The starting design is a 94-residue minibinder that sits against its target, UniProt B1L550, using its second strand and first helix.

Target: MRLPEELLERARDIHSEAPSHRIKLDRVGSFGLKVPVEFKGFLLLAEADVWVSLPEGRRGVDLSRQVEAIYELSNPPKDPFSLCREAAISLLEKLNYADSSGVSIRFDAPLQDGESLKYYGVEISSIASDEIINKIRVEILGMTACPCTAELIRAYKSSEIAATHTQRSLGILEVSTKAEHPDPDKLASIIERAMSSPLRTYTKRPDEGGLVIRSLSNARLAEDVVREMIHLFLEEFGHLPEDTHILAAVRSMESVHMHDIYAERSFSLDEIRKEISSH

Starting binder: GEIRVTVEIEKDGKRIRFLYRFTSPEELEKALKEIERIIRRTGADRVRITVEASSEEEAERLADELRELAERLGYDEIEVTREGNRFTVEAERE

Here is the predicted structure of the unmutated complex.
Amino acid sequence: MRLPEELLERARDIHSEAPSHRIKLDRVGSFGLKVPVEFKGFLLLAEADVWVSLPEGRRGVDLSRQVEAIYELSNPPKDPFSLCREAAISLLEKLNYADSSGVSIRFDAPLQDGESLKYYGVEISSIASDEIINKIRVEILGMTACPCTAELIRAYKSSEIAATHTQRSLGILEVSTKAEHPDPDKLASIIERAMSSPLRTYTKRPDEGGLVIRSLSNARLAEDVVREMIHLFLEEFGHLPEDTHILAAVRSMESVHMHDIYAERSFSLDEIRKEISSH
Amino acid sequence: GEIRVTVEIEKDGKRIRFLYRFTSPEELEKALKEIERIIRRTGADRVRITVEASSEEEAERLADELRELAERLGYDEIEVTREGNRFTVEAERE
């Protein structure tokens, strides 16, 4: 049933009224929207949040305009990074009472793994005001092998036993920058290369043996995985603006413990360069 | 080499500034298409695009390309200023 449009002339425009409590709001939006995106030839179902700021003198946000803005840009499906940036700018323009807008988009990215696929987590956002700040978070699992246990076992039964515990570790890179979003595949590659070995969707016994040997030959502390992630990040993305902020982290699901180990470093590009150059 | 693009758009007194940094012609083409879509959708009154190209030859070519883009977008006051590898296109309408 569609109500007569003539009613719009007689009804109060609740959203444009002043509120009884004149308090600005930082984020008012529609969260958990399903949007189609195209990434590397794959059509993916992503989840999006959209929002704007609300000034103290305006009672409400035109929420249908928010949803309309992102769905108009998502048809036909397109690159999620362009969608994110373009939607943030469009929201700020369409809802001209807002001082800022934001869009976040989350999806599982496919990654070639031999003749199969594996997936890693991607969350991007764009926050627009007088400038735009783009953020990307990539999460991917790898394998880590403990060097401390390896050394202890070597010392105990020396050359007869090469052993240590291995486990899945979640690597995290998060980048906040005024430039466009970094390529998520490059971020995922940095994380995997910092680990003792990548994880595979499946292996046959000869390949599995090789994977284990690789991990033992490349045993790393969680702390050193984070340091390696930073080193590799700087090689690939050192060209980003100096005030670009990065978080590098590892959460290791230690196979010999009931709990996880966590290591993290956050920094700006100018901060880390000064730190490295001082040595 | 590396190409740096800064875009400032203005509509009804509201200004937005955003950046691109890339190293490949493929990335440049994508960025230019994205910039065009943003300008068309916002209906910007004024646009300023500053580019730091990898060479003087590239800057000259890109300056010509961006002037043509501004013309296609319907801007009638277009100024291009170039100093070596760097140029600025300023466009206004109405």

The binder's strand makes backbone hydrogen bonds to target D130, I132 and E180, while its helix lies against target L73, S82, R85, E86, I89 and E93. All structures and binding effects here are computed predictions, not experimental measurements. Each variant mutates the parent, meaning the best binder so far.

Q: Is K14->R + R41->L better, worse or the same as the parent?

A: Far worse, by prediction. In the parent, K14 hydrogen-bonds to the target backbone at N96 and A98, and R41 forms a salt bridge with target E72. Leucine cannot keep that bridge, but the variant has no reliable placement, so the cause is unclear.

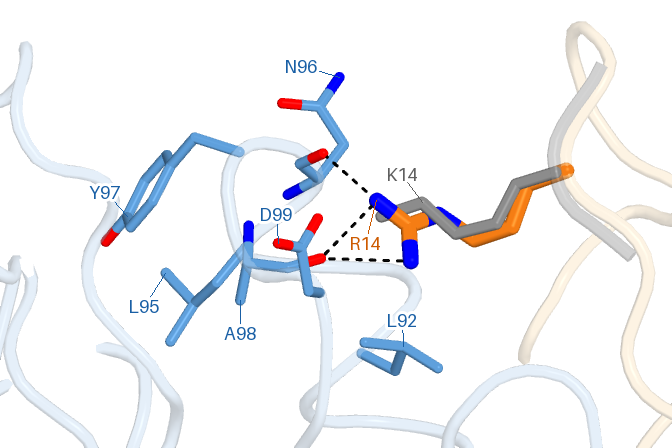
K14->R near target N96 and A98, with the old side chain gray, the new one orange and target residues blue. Throughout, dashed lines are the polar contacts of just the one model drawn; the text counts only contacts that most of the models share.

Q: Is L19->F + R41->M + T42->K likely to strengthen binding?

A: No, it is predicted to weaken it greatly. The original side chains touch target K178, A179, L73 and E93, but the variant's position is too uncertain to show what replaces those contacts.

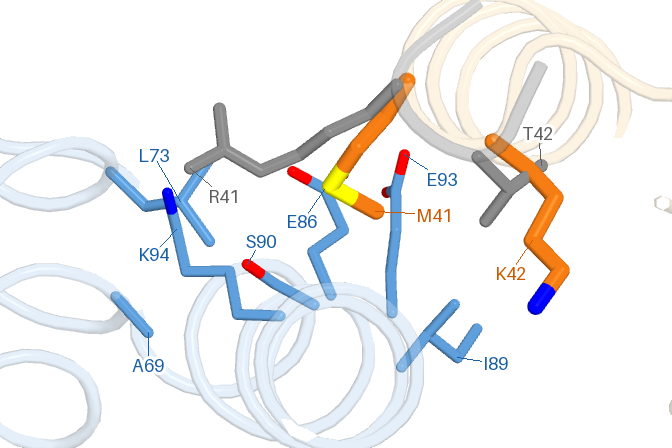
R41->M and T42->K near target L73, I89 and E93.

Q: Verdict on I38->V + R41->M + T42->L?

A: Strongly detrimental, as modelled. Valine shortens a side chain that rests on target E86 and I89, but without a dependable complex, no single mutation can be blamed.

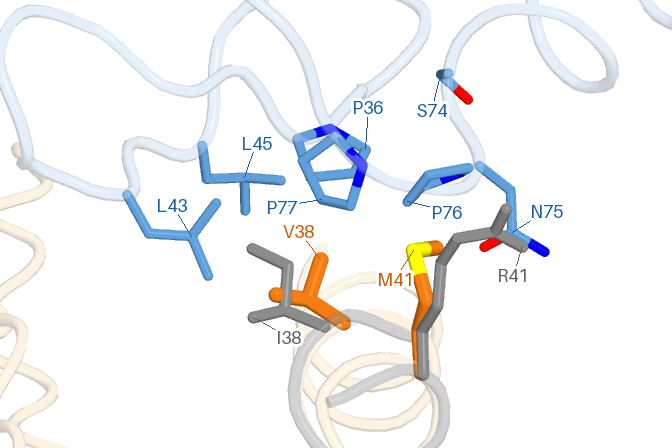
R41->M and I38->V near target L43, L45 and P76, with the parent superimposed on the variant.

Q: Should K14->R + R21->V + R41->M go into affinity maturation?

A: Yes; predicted binding improves, and this becomes the parent. Binder R14 keeps the backbone bonds and reaches target L92. Binder V21 loses a hydrogen bond to target H239 but nestles against it and A179. Binder M41 trades its salt bridge for broader contact with target L73, E86, I89 and S90. Nonpolar packing may help, though M41 also appears in the preceding poor variants, so it is no guarantee.

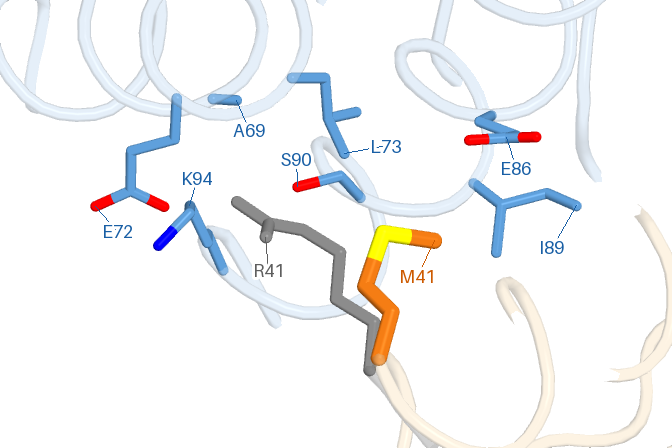
R41->M among target E72, L73, E86, I89 and S90.

Q: Does K30->Y bind better, worse or the same?

A: Worse, in the prediction. Tyrosine exchanges a salt bridge with target D79 for hydrogen bonds to D79, S82 and R85, while binder E34 stops packing against target S82 and E86. The new bonds apparently do not repay those losses.

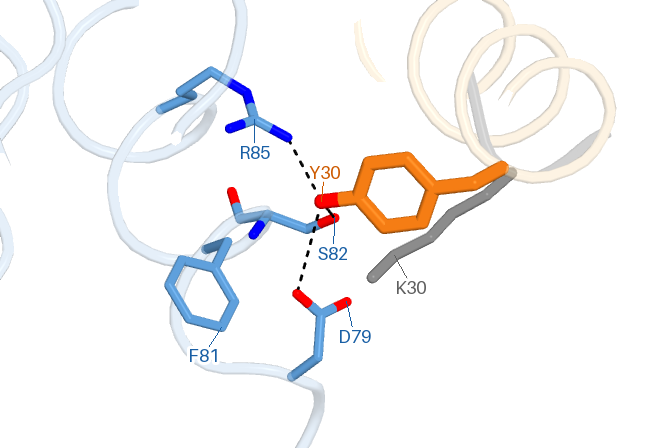
K30->Y beside target D79, S82 and R85.

Q: Is M41->L + T42->F + V47->I likely to tighten binding?

A: Yes, that is the prediction, and all three carry forward. Binder L41 retains target L73 and E86, F42 settles on target I89, which threonine only grazes, and I47 makes no lasting contact. Binder K11 also gains a salt bridge with target E93. Covering the hydrophobic I89 is a plausible contributor, but is not tested alone.

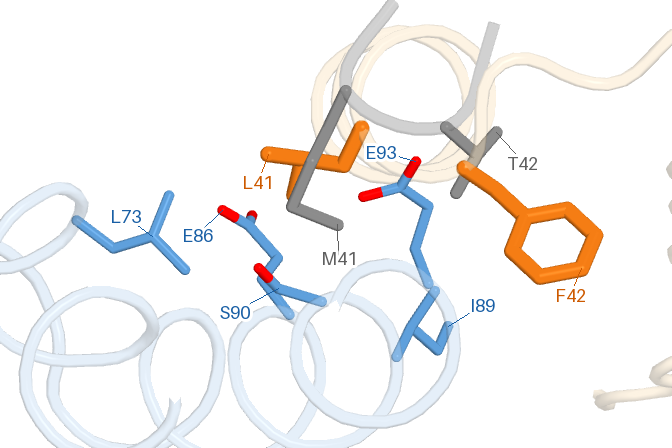
M41->L and T42->F facing target L73, E86, I89 and E93.

Q: What is the verdict on I16->N + V21->H?

A: Very detrimental to computed binding. Binder position 16 swaps hydrophobic contact with target I132 for a hydrogen bond to the S129 backbone. Binder H21 bonds to the backbone of target H239 and touches P241, but leaves A179. Polar groups are costly to strip of water, which could matter at either site.

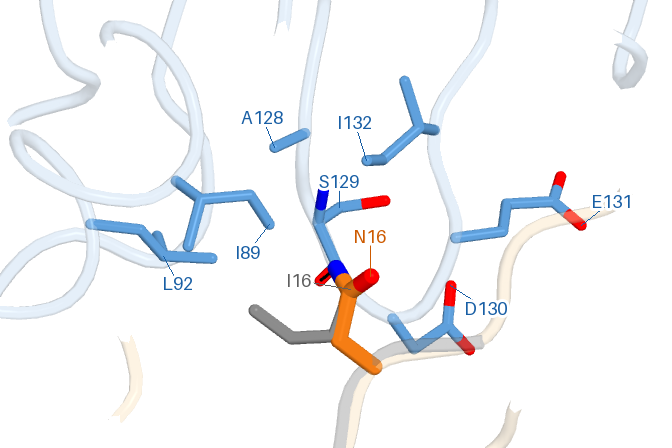
I16->N near target S129, E131 and I132.

Q: Should R14->L + I16->T + F22->D be carried forward?

A: No; it severely undermines predicted binding, leaving no trustworthy arrangement. Leucine cannot make arginine's hydrogen bonds to target N96 and A98, and threonine offers target I132 less nonpolar surface. Binder F22 only brushes target E180, though aspartate could repel it.

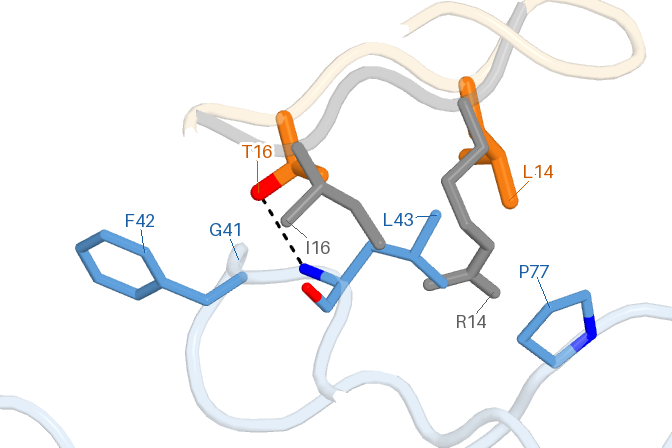
I16->T and R14->L near target F42, L43 and P77, with the parent superimposed on the variant.

Q: Is V21->L + E27->K + A31->I + L66->F better, worse or the same?

A: Slightly better, as modelled, making it the new parent. Binder L21 keeps target A179 and shifts from H239 to L240 and P241, a suitable nonpolar patch. The other mutated residues have no persistent target contact, but could act indirectly.

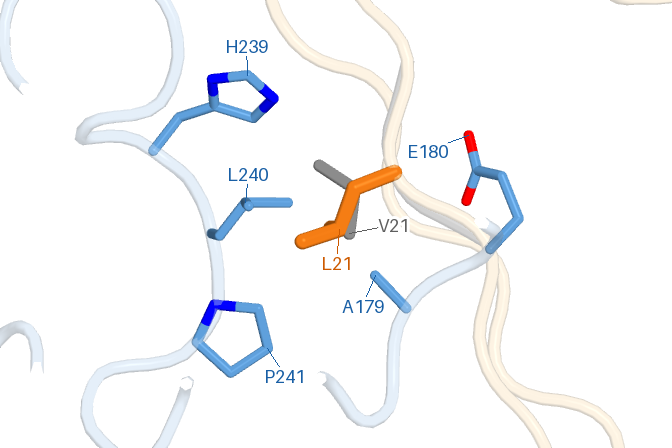
V21->L beside target A179, H239, L240 and P241.

Q: Is I9->F + L21->V likely to strengthen binding?

A: No, weaker binding is expected. Binder F9 newly reaches target I89, but V21 gives up target L240 and P241 for H239, and binder I16 loses target E131. Either mutation could be responsible.

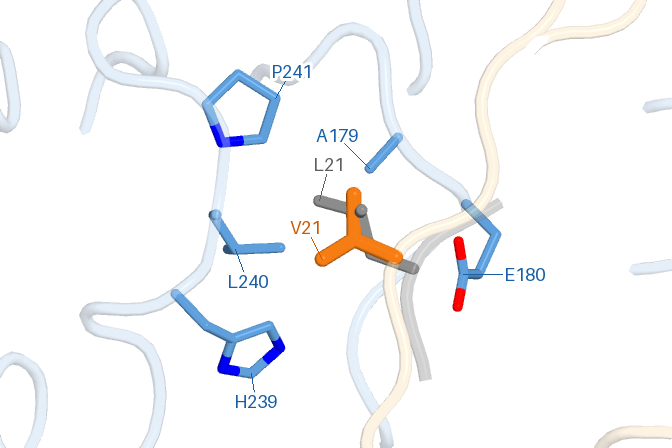
L21->V near target A179, H239, L240 and P241.

Q: Verdict on F18->I?

A: Neutral in the prediction, so the parent stays. Both side chains lean on target I132, suggesting that this contact does not need an aromatic ring.

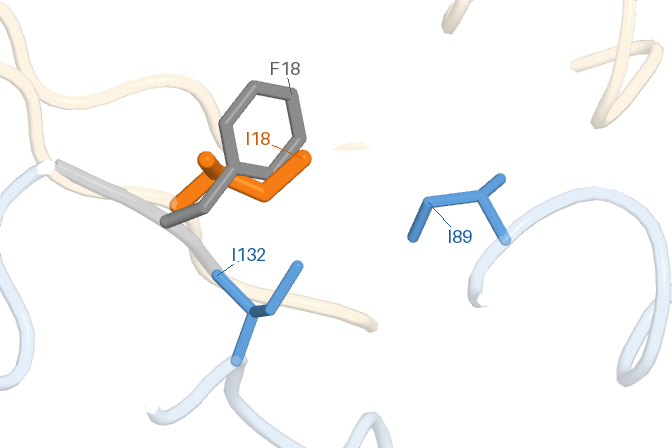
F18->I beside target I89 and I132.

Q: Does L19->M + F22->I + F42->W belong in affinity maturation?

A: Yes; it boosts modelled binding and becomes the parent. Binder W42 spreads from target I89 onto L92 and E93. Binder M19 keeps target K178 and exchanges A179 for P241, losing a backbone bond with E180, while binder I22 makes no stable contact. Binder R14 adds a hydrogen bond to the target's D99 backbone. The broader ring may help cover the target helix, but its share is not isolated.

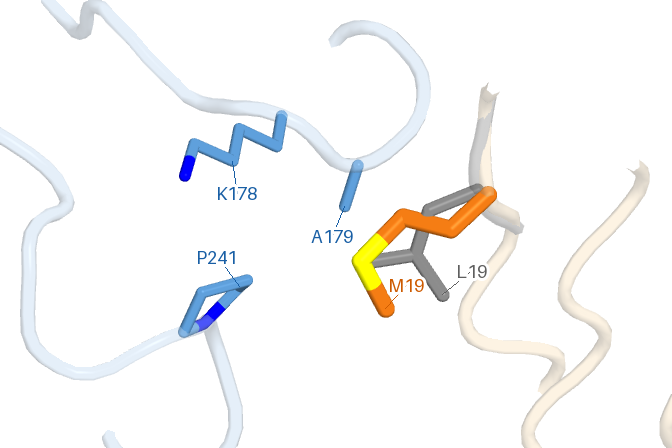
L19->M near target K178, A179 and P241.

Q: Is L21->V + I31->Y + T50->V better, worse or the same?

A: About the same, by prediction, and it is not adopted. Binder V21 loses target A179 and L240, Y31 gains target E180, and V50 stays off the interface. These effects may be small or may cancel.

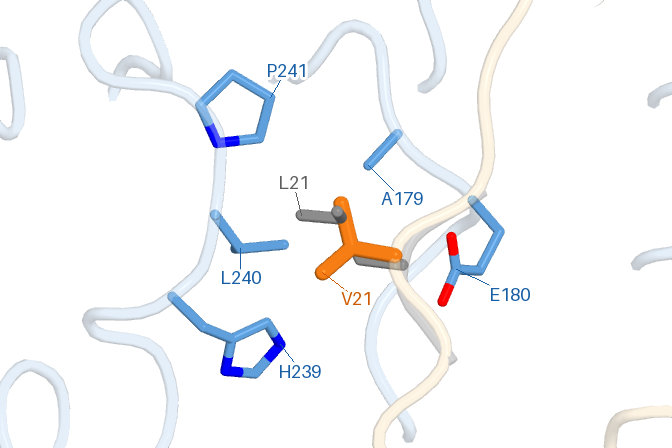
L21->V alongside target A179, H239 and L240.

Q: Is W42->Y likely to improve binding?

A: No, it is predicted to be neutral, and tryptophan stays. Tyrosine still covers target I89 and E93, so reaching L92 from here seems dispensable.

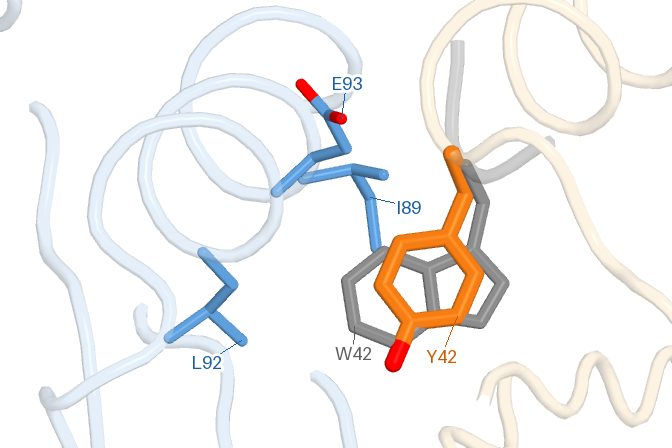
W42->Y facing target I89, L92 and E93.

Q: And the verdict on I31->Y + K33->E?

A: Neutral, as computed, leaving the parent unchanged. Tyrosine reaches target E180, unlike isoleucine, without evident benefit. Binder position 33 does not engage the target with either charge.

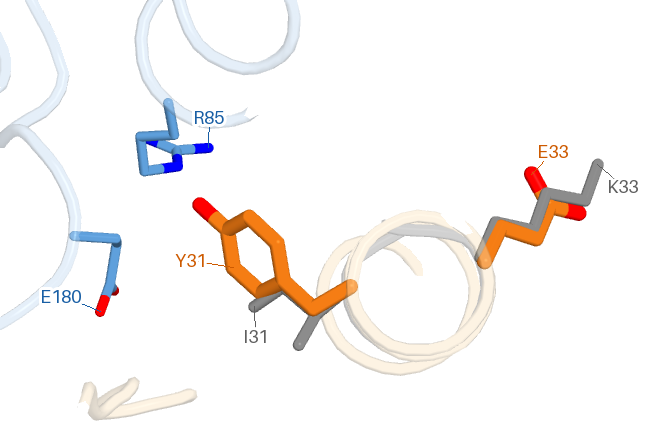
I31->Y and K33->E with target R85 and E180.

Q: Should L21->V + I31->Y go into affinity maturation?

A: Optional; predicted binding is about unchanged, and the parent is kept. Valine again loses target A179 and L240 as tyrosine gains E180. The matching outcome with T50->V included suggests that mutation matters little.

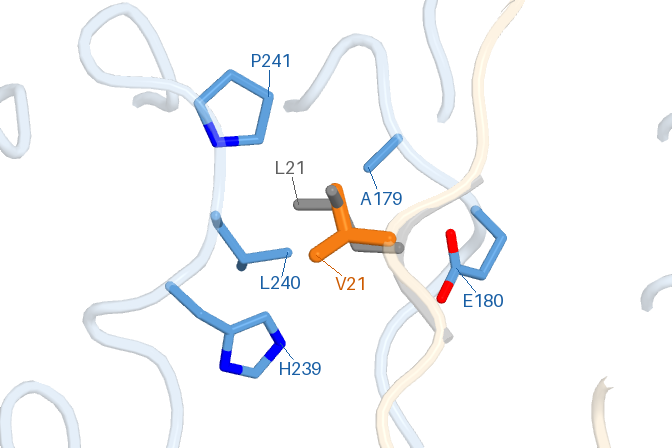
L21->V near target A179, E180, H239 and L240.

Q: Is I31->Y + R40->K + E65->K better, worse or the same?

A: Much the same, as modelled, so the parent stands. Binder Y31 again meets target E180, and neither new lysine holds a target contact. Binder K27 comes near the like charge of target K186, with no clear net cost.

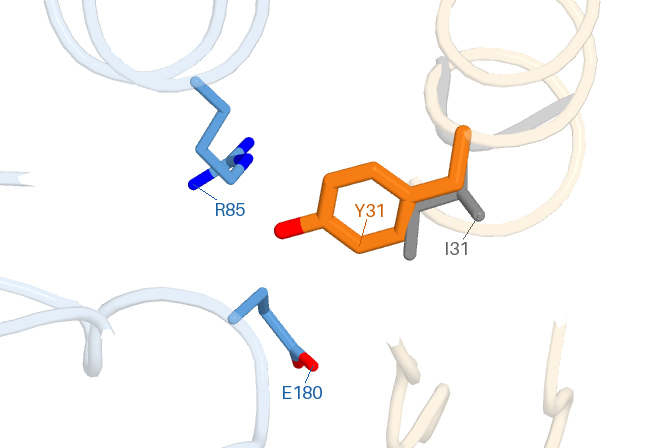
I31->Y beside target R85 and E180.

The best design overall, predicted to bind far better than the start and with a confidently modelled interface, carries K14->R + L19->M + R21->L + F22->I + E27->K + A31->I + R41->L + T42->W + V47->I + L66->F.

Final binder: GEIRVTVEIEKDGRRIRFMYLITSPEKLEKILKEIERIIRLWGADRIRITVEASSEEEAERLADEFRELAERLGYDEIEVTREGNRFTVEAERE

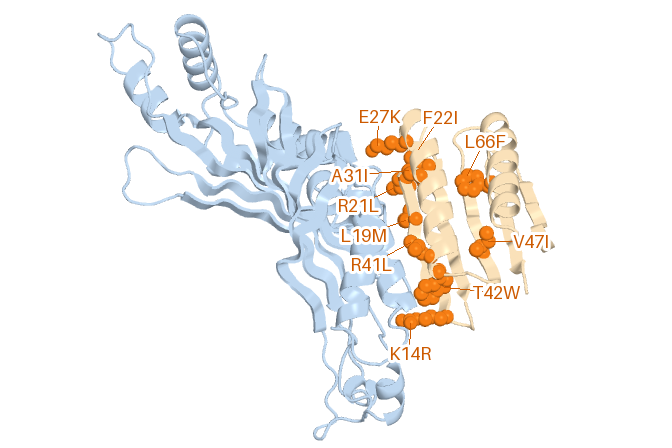
The final complex, with the target pale blue, the binder pale orange and side chains that differ from the start as orange spheres.

For this target, the predictions favor a binder strand anchored through its backbone, from R17 to target D130 and I132 and from position 21 to target E180. Nonpolar side chains suit the positions around those bonds: isoleucine at 16 and phenylalanine or isoleucine at 18 against target I132, methionine or leucine at 19 against target K178, and leucine or, in some combinations, valine at 21 beside target H239. Binder position 14 appears to suit a long hydrogen-bond donor that reaches the target backbone at N96 and A98.

On the binder helix, they favor I38 and L41 over target L73, E86 and I89, and tryptophan or tyrosine at 42 over target I89 and E93. Salt bridges border this patch, from binder K11, E34 and R37 to target E93, R85 and E86 respectively. The predictions argue against replacing binder K30 with tyrosine, and against polar residues at binder positions 16 and 21, though that last warning rests on combined mutations.